# Substitution analysis of a minibinder against a bacterial FecR domain protein

The target is a bacterial FecR protein domain-containing protein, possibly represented here by a single domain.

Target sequence: MRASAAVGFLVVLAAGVGPGRTDPPVGVVKVVKGEALVQRAGQSLPARDGMGLAEGDLLRTGPDGRLGVLLRDDTRLSLGPDSEIRIDRFAFAPAQGNLALVLRMLRGAATYVSGKLAKLSPEAVRVETPVGIVGIRGTQFAARIEAP

Starting minibinder sequence: DLLELLKELFQFFVENPPKKDAPPFREEVEDEDVGKVTLEYDPKTNKTRFRQEGKDKKFEVEFIPLKPGRLEILFFDDDD

Here is the predicted structure of the unmutated complex.
Amino acid sequence: MRASAAVGFLVVLAAGVGPGRTDPPVGVVKVVKGEALVQRAGQSLPARDGMGLAEGDLLRTGPDGRLGVLLRDDTRLSLGPDSEIRIDRFAFAPAQGNLALVLRMLRGAATYVSGKLAKLSPEAVRVETPVGIVGIRGTQFAARIEAP
Amino acid sequence: DLLELLKELFQFFVENPPKKDAPPFREEVEDEDVGKVTLEYDPKTNKTRFRQEGKDKKFEVEFIPLKPGRLEILFFDDDD
């Protein structure tokens, strides 16, 4: 019981703080249930706890899959079964006025909990869907898209 | 219940966007428990906005339509 939390903490932090942190991940996978994948540069990678995420990543879940993600601004994103969401843009540099979060929800269902980006600049946060663009400030919501 | 009505109207406009030449509108209600709730449409930006300002809660959701389709949006103010 004591070792599990400490081991997970040490492994993740050591991998994340190696020499030359020039390109920090935009977020990290926190929860994986069932089939969940991260597609990056045309490659499909199994999602794993502690896996770093990058701008442009496509998050996918299967029929029994669930995927929980924490972004660097503390935005929490949870994908239900049969879902696809791409991280189209993420910039979190408040001191330089560089704030952007664009998520593209292609299908399925997701729950979104606003983080610091939405508090600082609501206009910089968008969830794009085939049906429309959703802007959110200071709340959480769930959305579902039926396939066309 | 006025809050629930405005939430239903927002979802209705997500599924049935105002037409391009629709006039602006603004509906505002106040409730002791949830505070001031506003539903408005701005034809200049083609944006529908739901906004709630209470003593310990403040949030807004905006929607700009693109293509016809089904998008269901549920607000979670409380647990789960």

All structures are computer models, and every effect on binding is predicted by scoring their interfaces rather than measured.

## 1. Val61Ile

Binder Val61, in strand 4, only grazes target Val134 and Gly135. With isoleucine in its place, predicted affinity is essentially unchanged, and the starting sequence remains the working design. Ile61 packs against target Val134, but the extra methyl group apparently adds too little to matter by itself.

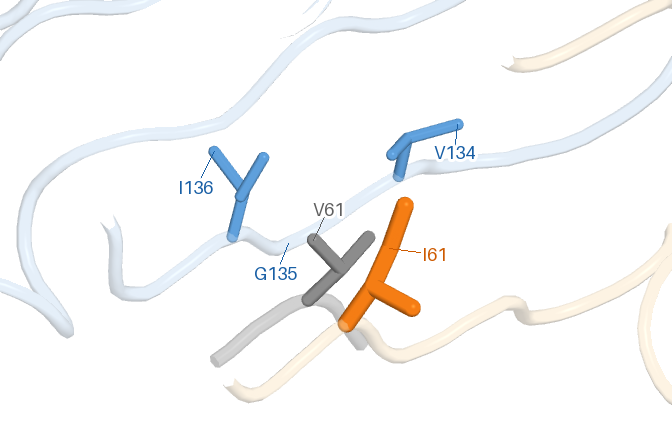
Val61Ile near target Val134, Gly135 and Ile136, with the old side chain in gray, the new one in orange and target residues in blue. Throughout, dashed lines are the polar contacts of just the one model drawn; some don't hold up in repeat predictions, and the text doesn't count them.

## 2. Thr45Lys, Asn46Arg, Val61Ile and Glu72Lys

Binder Thr45 and Asn46 have no stable target contact, and Val61 has only marginal ones. Glu72, in strand 5, forms a backbone hydrogen bond and a salt bridge with target Arg144. The candidate is superior by the score and becomes the working design.

Ile61 packs against target Val134 and Phe141, while Lys72 keeps the backbone bond without the salt bridge. Positions 45 and 46 still make no lasting contact. That salt bridge appears dispensable, but no single substitution can be credited with the gain.

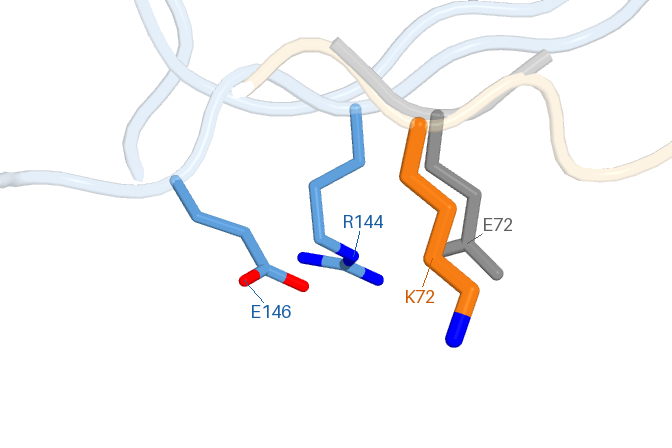
Glu72Lys beside target Arg144 and Glu146.

## 3. Leu6Phe

Leu6 lies in the binder's first helix and has no persistent contact with the target. The predicted effect of phenylalanine is neutral, and it is not adopted. The ring also stays off the interface, suggesting that the helix tolerates added bulk without profiting from it.

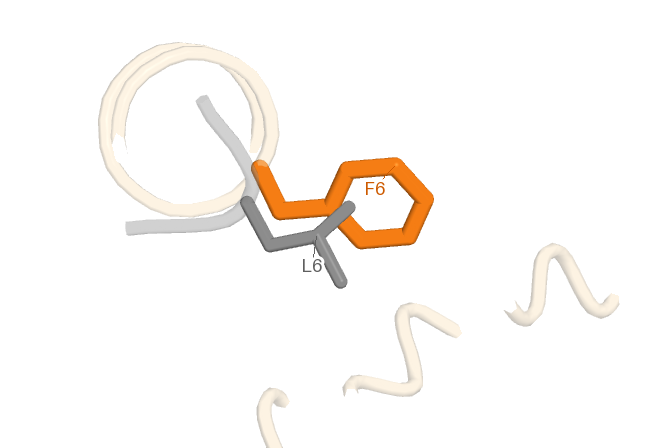
Leu6Phe, with no target residue near enough to draw.

## 4. Glu60Arg, Glu62Asp, Lys72Ala and Leu74His

Binder residues 60, 62, 72 and 74 pair through their backbones with target Arg137, Gly135, Arg144 and Ala142, respectively. Glu60 also packs against target Arg137, and Leu74 against target residues 142–144. Predicted affinity decreases sharply, and the working design stands.

No reliable binding arrangement emerges. Arg60 might repel target Arg137, and histidine is a more polar cover than leucine for the target's alanines, but these explanations cannot be separated.

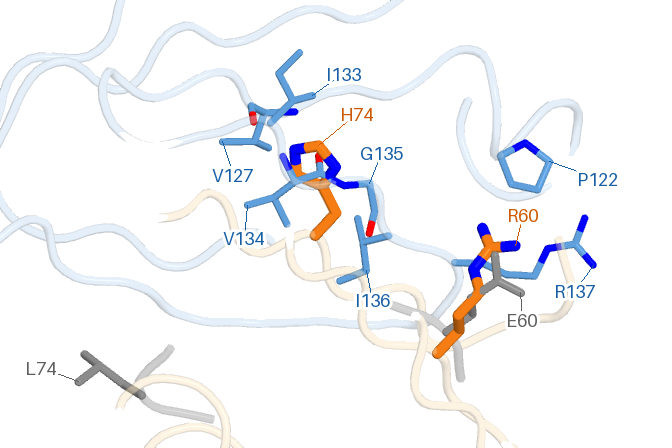
Leu74His and Glu60Arg laid onto the earlier design's pose, with target residues including Pro122, Val127 and Ile133 to Arg137.

## 5. Glu62Arg, Gly69Ala, Leu71Phe and Leu74Tyr

Binder Glu62 pairs with the backbone of target Gly135, and Gly69 brushes target Val131. Leu71 packs against target Thr129 and Val131, and Leu74 covers target residues 142–144. This combination underperforms heavily in silico and is discarded.

Arg62 reaches the backbone of target Pro122, Ala69 packs against target Val131, and Phe71 extends to target Val134 and residues 143–145. Of Leu74's partners, Tyr74 keeps only Ala142. The added contacts do not explain the loss; crowding by larger side chains or strain from removing a loop glycine might.

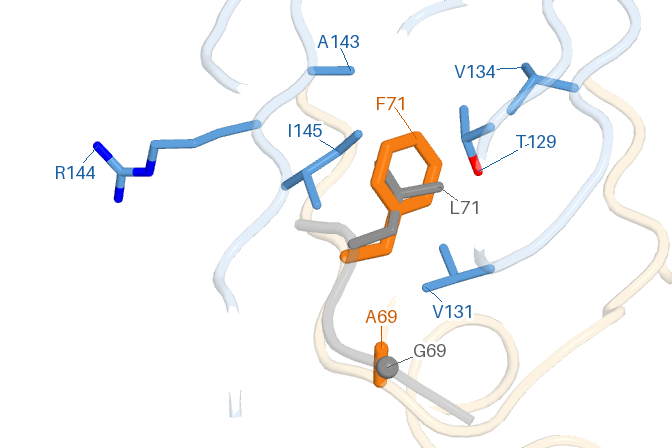
Leu71Phe and Gly69Ala near target Thr129, Val131, Val134 and Ala143 to Ile145.

## 6. Gln52Glu

Binder Gln52 sits in strand 3, without a stable target contact. Glutamate here increases predicted affinity and enters the working design. It makes no lasting contact either, although binder Glu62 now packs against target Gly135. The benefit is presumably indirect, perhaps through charge interactions within the binder's sheet.

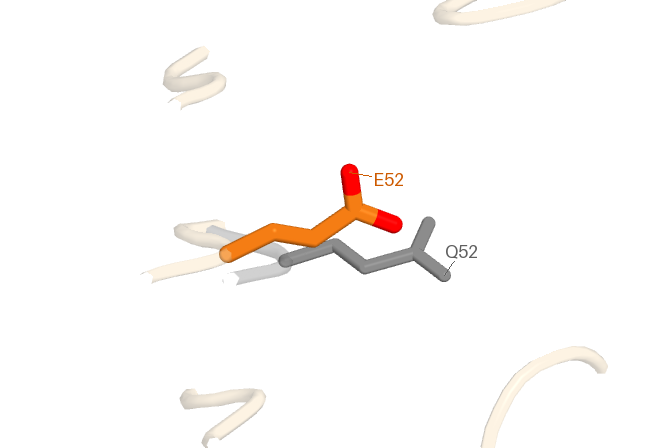
Gln52Glu, with no target residue within drawing range.

## 7. Phe59Leu

In binder strand 4, Phe59 packs against target Ile136 and Gly138. The leucine candidate is inferior by the score and is set aside. Leu59 rests on target Thr139 instead, and binder Leu74 loses packing against target Ala142 and Ala143. A broad nonpolar ring probably suits the backbone exposed at a glycine better than a branched side chain does.

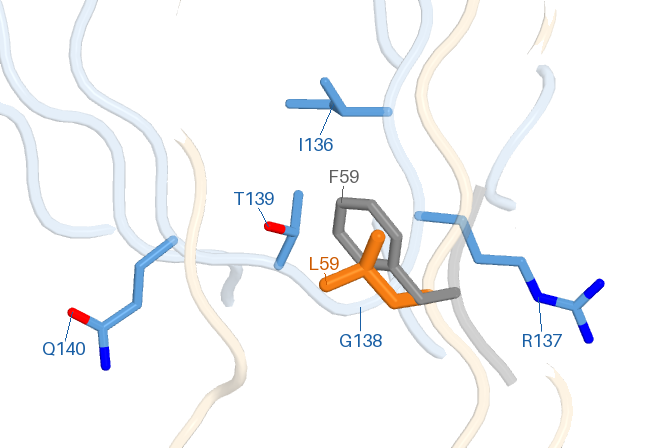
Phe59Leu alongside target Ile136 to Gln140.

## 8. Pro65Ile

Pro65, at the end of binder strand 4, lies at the fringe of target Val131 and Gly132. Isoleucine performs comparably in silico, so proline stays. Ile65 only skims target Val131. Binder Leu66 gains packing on that valine while binder Arg70 loses its salt bridge to target Glu146, changes that may offset each other.

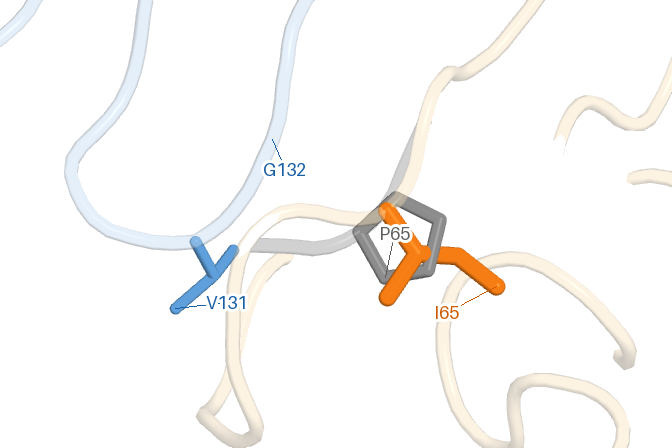
Pro65Ile next to target Val131 and Gly132.

## 9. Pro65Ser

Serine replaces the same binder proline, with its faint contacts to target Val131 and Gly132. The predicted effect is negative, and the substitution is dropped. Ser65 hardly meets target Val131, and neighboring binder Leu66 stops packing against target Ile133, among other shifts. Proline and isoleucine both restrict the backbone, so the small, more flexible serine may position the following loop less well.

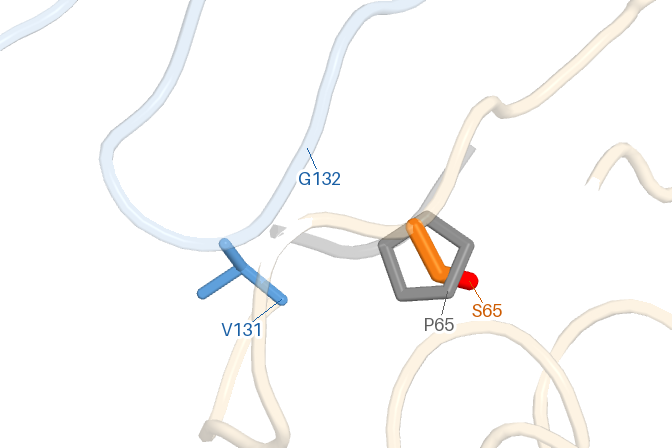
Pro65Ser next to target Val131 and Gly132.

## 10. Asp79Ser

Asp79, in the binder's acidic tail, packs against target Thr139. With serine, predicted affinity falls steeply, and aspartate is retained. Ser79 has no stable contact, and binder Lys67 loses its backbone bond to target Val131 at the far end of the interface. The carboxylate may help anchor the tail, though the original contact alone hardly explains so large an effect.

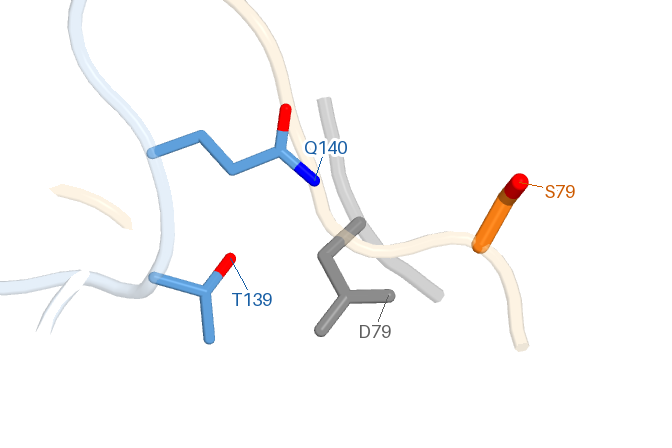
Asp79Ser near target Thr139 and Gln140.

## 11. Phe59Pro, Ile61Phe, Leu66Lys and Lys67Ser

Binder Phe59 packs against target Ile136 and Gly138, and Ile61 against target Val134 and Phe141. Loop residues Leu66 and Lys67 bond to the backbone of target Val131, with Leu66 also covering target Gly132 and Ile133. By the score, the candidate is far inferior and is not kept.

The loop's backbone bonds survive, but Lys66 brings a positive charge near target Arg104. Pro59 and Phe61 shift toward target Thr139, and binder Phe75 loses its backbone bond to target Ala142. Charge repulsion and a proline distorting the strand are both plausible causes.

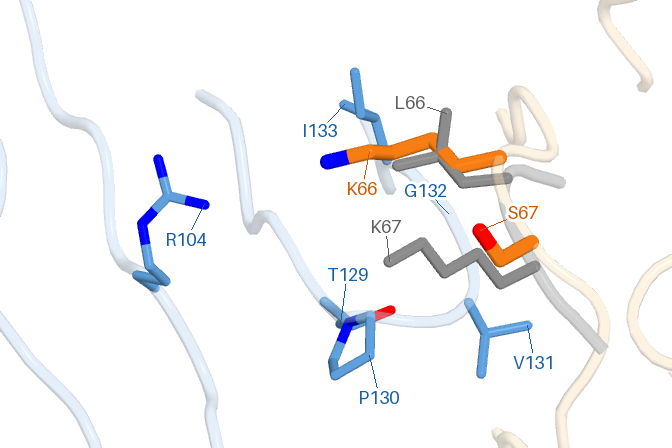
Leu66Lys and Lys67Ser with target Arg104 and Thr129 to Ile133.

## 12. Phe76Leu

Phe76, in binder strand 5, packs against target Phe141. Leucine has a strongly negative predicted effect and is rejected. Leu76 touches target Gln140, Phe141 and Ala142, but packing is lost at binder positions 60, 62 and 74, and binder Lys58 approaches the like-charged target Arg137. The aromatic pairing may set the binder's orientation in a way that broader aliphatic contact cannot.

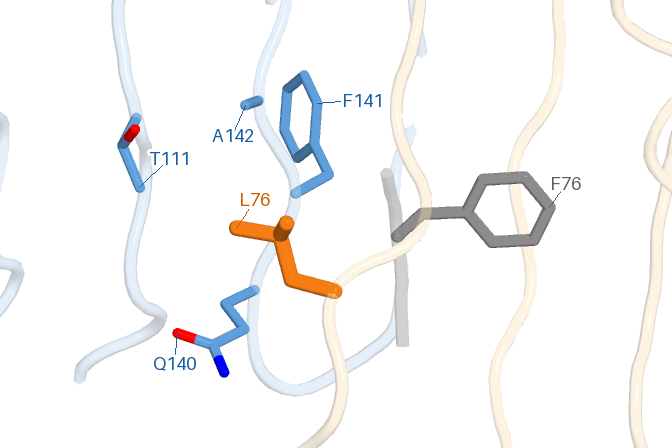
Phe76Leu among target Thr111, Gln140, Phe141 and Ala142.

## 13. Leu3Ile

Leu3, in the binder's first helix, makes no steady contact with the target. The isoleucine candidate outperforms the working design in silico and replaces it. Ile3 also stays off the interface, yet binder Lys58 now packs against target Arg137, and binder Asp79 hydrogen-bonds to target Ser114. Subtle repacking within the binder could be responsible, but the contacts reveal no direct link.

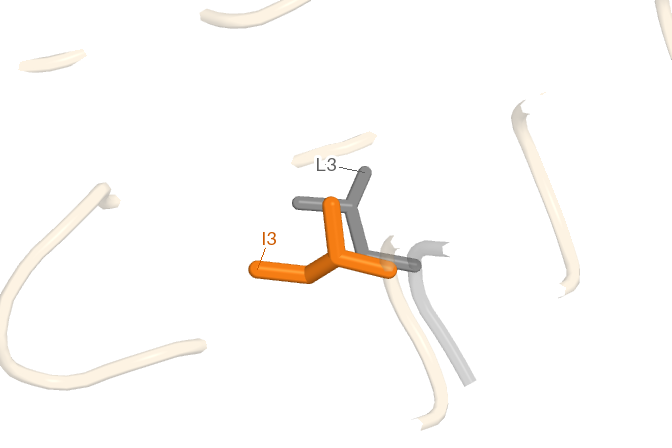
Leu3Ile, with no target residue close enough to show.

## 14. Glu60Asn, Ile61Ser, Arg70Leu and Asp78Ser

Binder Glu60 engages target Arg137 and Thr139, and Ile61 packs against target Val134, Ile136 and Phe141. Arg70 forms a backbone bond and a salt bridge with target Glu146, while Asp78 has a backbone-mediated hydrogen bond with target Gln140. Predicted affinity decreases greatly, so none of these substitutions carries forward.

The model finds no dependable pose. Removing a hydrophobic anchor together with a salt bridge may be too costly, although the individual contributions are unknown.

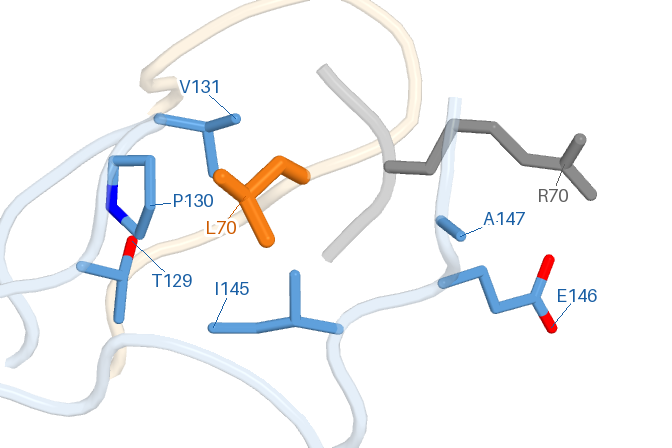
Arg70Leu laid onto the earlier design's pose, near target Thr129 to Val131 and Ile145 to Ala147.

## 15. Phe59His, Lys67Gln, Arg70Tyr and Asp78Val

Binder Phe59 now rests on target Gly138 and Thr139. Lys67 bonds to the backbone of target Val131, Arg70 pairs with target Glu146, and Asp78 bonds to target Gln140. The candidate underperforms by a wide margin in silico, leaving the working design in place.

Again the complex cannot be modeled with confidence. Tyrosine cannot form the salt bridge, and histidine is more polar than phenylalanine; either could contribute, as could the other substitutions.

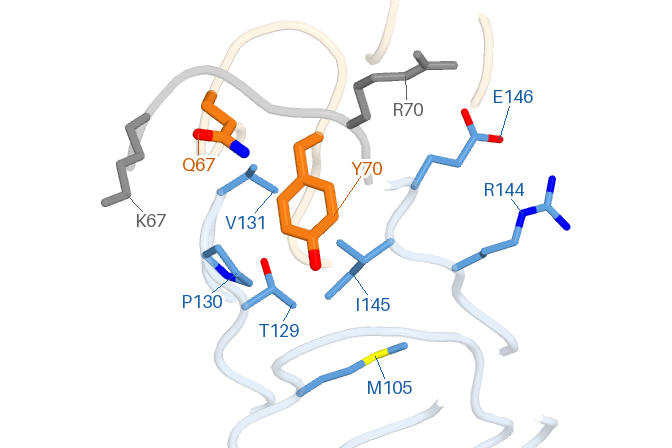
Arg70Tyr and Lys67Gln laid onto the earlier design's pose, near target Met105, Thr129 to Val131 and Arg144 to Glu146.

## 16. Glu62Lys, Pro65Ala, Leu71Ile and Asp77Lys

Binder Glu62 and Asp77 pair with the backbones of target Gly135 and Gln140, respectively. Pro65 grazes target Val131 and Gly132, and Leu71 packs against target Thr129 and Val131. Together the substitutions have a negative predicted effect and are not adopted.

Lys62 and Ala65 preserve the earlier contacts, and Ile71 adds target Ala143 and Ile145. Lys77, however, loses the backbone bond. A loosened end of strand 5 may account for the decline, as may a more flexible position 65.

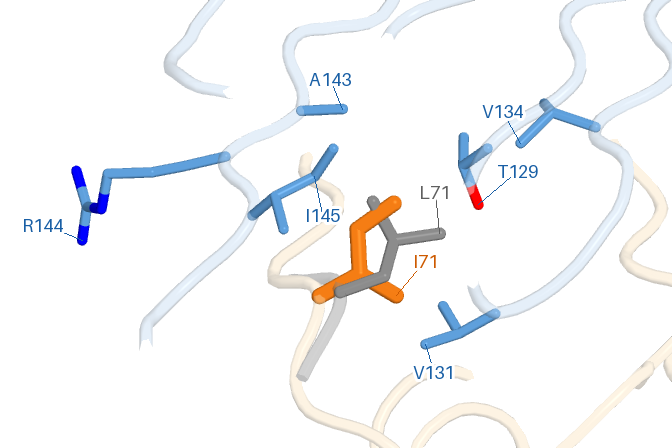
Leu71Ile among target Thr129, Val131, Val134 and Ala143 to Ile145.

## 17. Glu60Asp, Leu71Phe, Phe75Thr and Asp79Gln

Binder Glu60 contacts target Arg137 and Thr139, Leu71 contacts target Thr129 and Val131, and Phe75 lies against target Phe141 and Ala142. Asp79 now engages target Ser114, Gly138 and Thr139 and forms a salt bridge with target Lys119. This candidate proves markedly inferior by the score and is discarded.

Asp60 gains a salt bridge to target Arg137, Phe71 spreads over more hydrophobic surface, and Thr75 keeps its predecessor's partners. Gln79 loses all stable contact. Given the result with serine, release of the tail is a likely contributor.

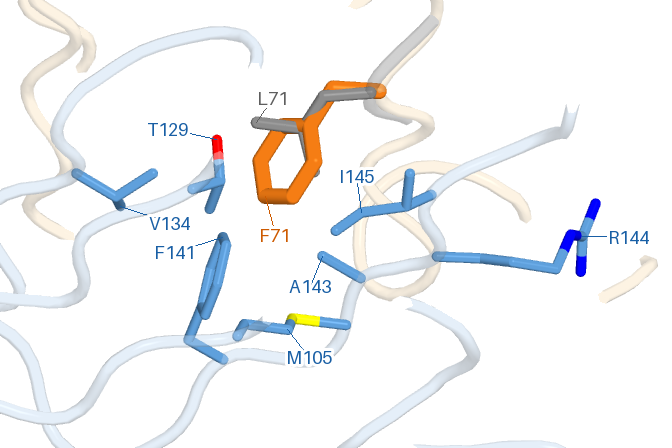
Leu71Phe with target residues including Thr129, Val134, Phe141, Ala143 and Ile145.

## 18. Phe59Asp, Arg70Lys, Phe76Met and Asp79His

Binder Phe59 covers target Gly138 and Thr139, and Phe76 meets target Phe141. Arg70 and Asp79 form salt bridges with target Glu146 and Lys119, respectively. A large decrease in predicted affinity follows, and the working design is kept.

Asp59 stays on the same residues and Met76 touches additional ones, but Lys70 loses its salt bridge and His79 disengages. Positions 59, 76 and 79 have each proved sensitive alone, so several losses probably combine here.

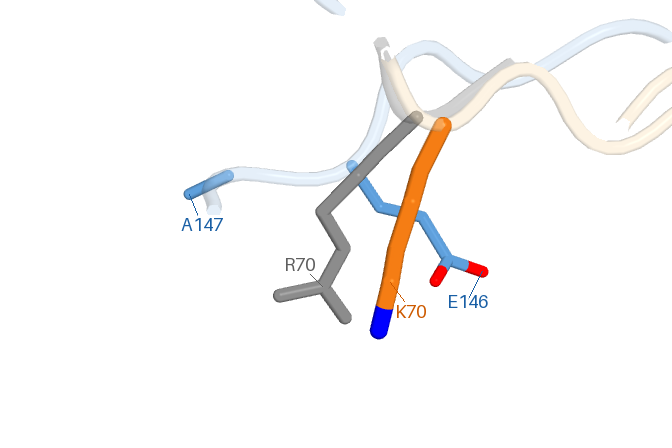
Arg70Lys beside target Glu146 and Ala147.

## 19. Leu66Tyr

Binder Leu66 bonds to the backbone of target Val131 and packs against target Gly132 and Ile133. Tyrosine underperforms in silico, so leucine remains. Tyr66 keeps these contacts and adds packing on target Val131, but binder Ile73 leaves target Phe141 and the salt bridge from binder Asp79 to target Lys119 disappears. The bulkier, more polar side chain may shift the binder enough to disturb distant contacts.

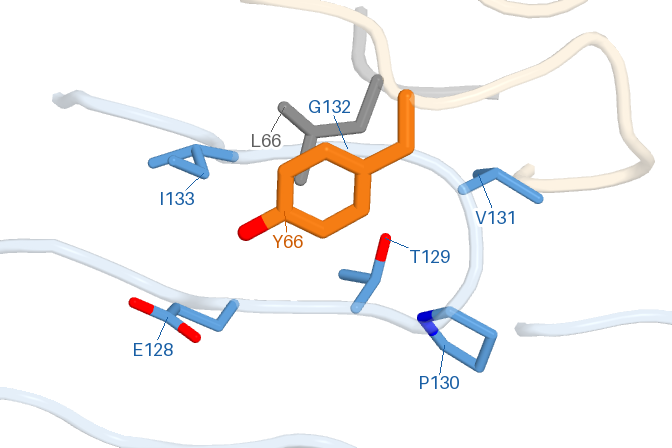
Leu66Tyr alongside target Glu128 to Ile133.

## Final design and target preferences

The best design is candidate 13, which carries Leu3Ile, Thr45Lys, Asn46Arg, Gln52Glu, Val61Ile and Glu72Lys. It is far superior to the starting design by the score, and its interface is modeled with confidence.

Final sequence: DLIELLKELFQFFVENPPKKDAPPFREEVEDEDVGKVTLEYDPKKRKTRFREEGKDKKFEIEFIPLKPGRLKILFFDDDD

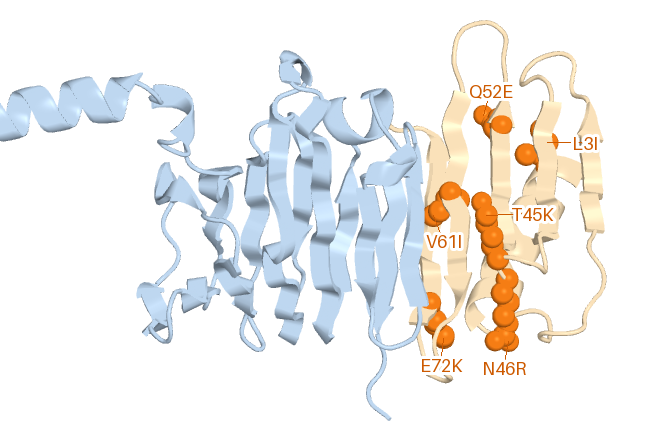
The final complex, with the target in pale blue, the binder in pale orange and side chains that differ from the start as orange spheres.

The predictions favor a binder that pairs backbone to backbone with the target's strands, with binder residues 60–67 along target 131–137 and binder residues 70–79 along target 138–146. Nonpolar side chains fill in this pairing: Ile61, Phe63 and Leu71 cover the target surface formed by Val131, Val134, Ile136 and Phe141, while Leu74 lies over target Ala142 and Ala143. Single substitutions support phenylalanine at binder positions 59 and 76, leucine at 66, and proline or isoleucine at 65.

At the ends of the interface, the models favor complementary charges. Binder Asp79 faces target Lys119 and Ser114, and every replacement tested loses its contacts. Binder Arg70 and Lys72 face target Glu146, although their evidence comes only from combined substitutions.

The predictions argue against removing the aromatic anchors, neutralizing position 79 or placing serine at 65 and, less directly, against positive charges at 60 and 66 or extra bulk at 71 and 74. Additional contacts alone do not ensure higher predicted affinity, whereas modest substitutions away from the interface, such as Leu3Ile and Gln52Glu, can increase it.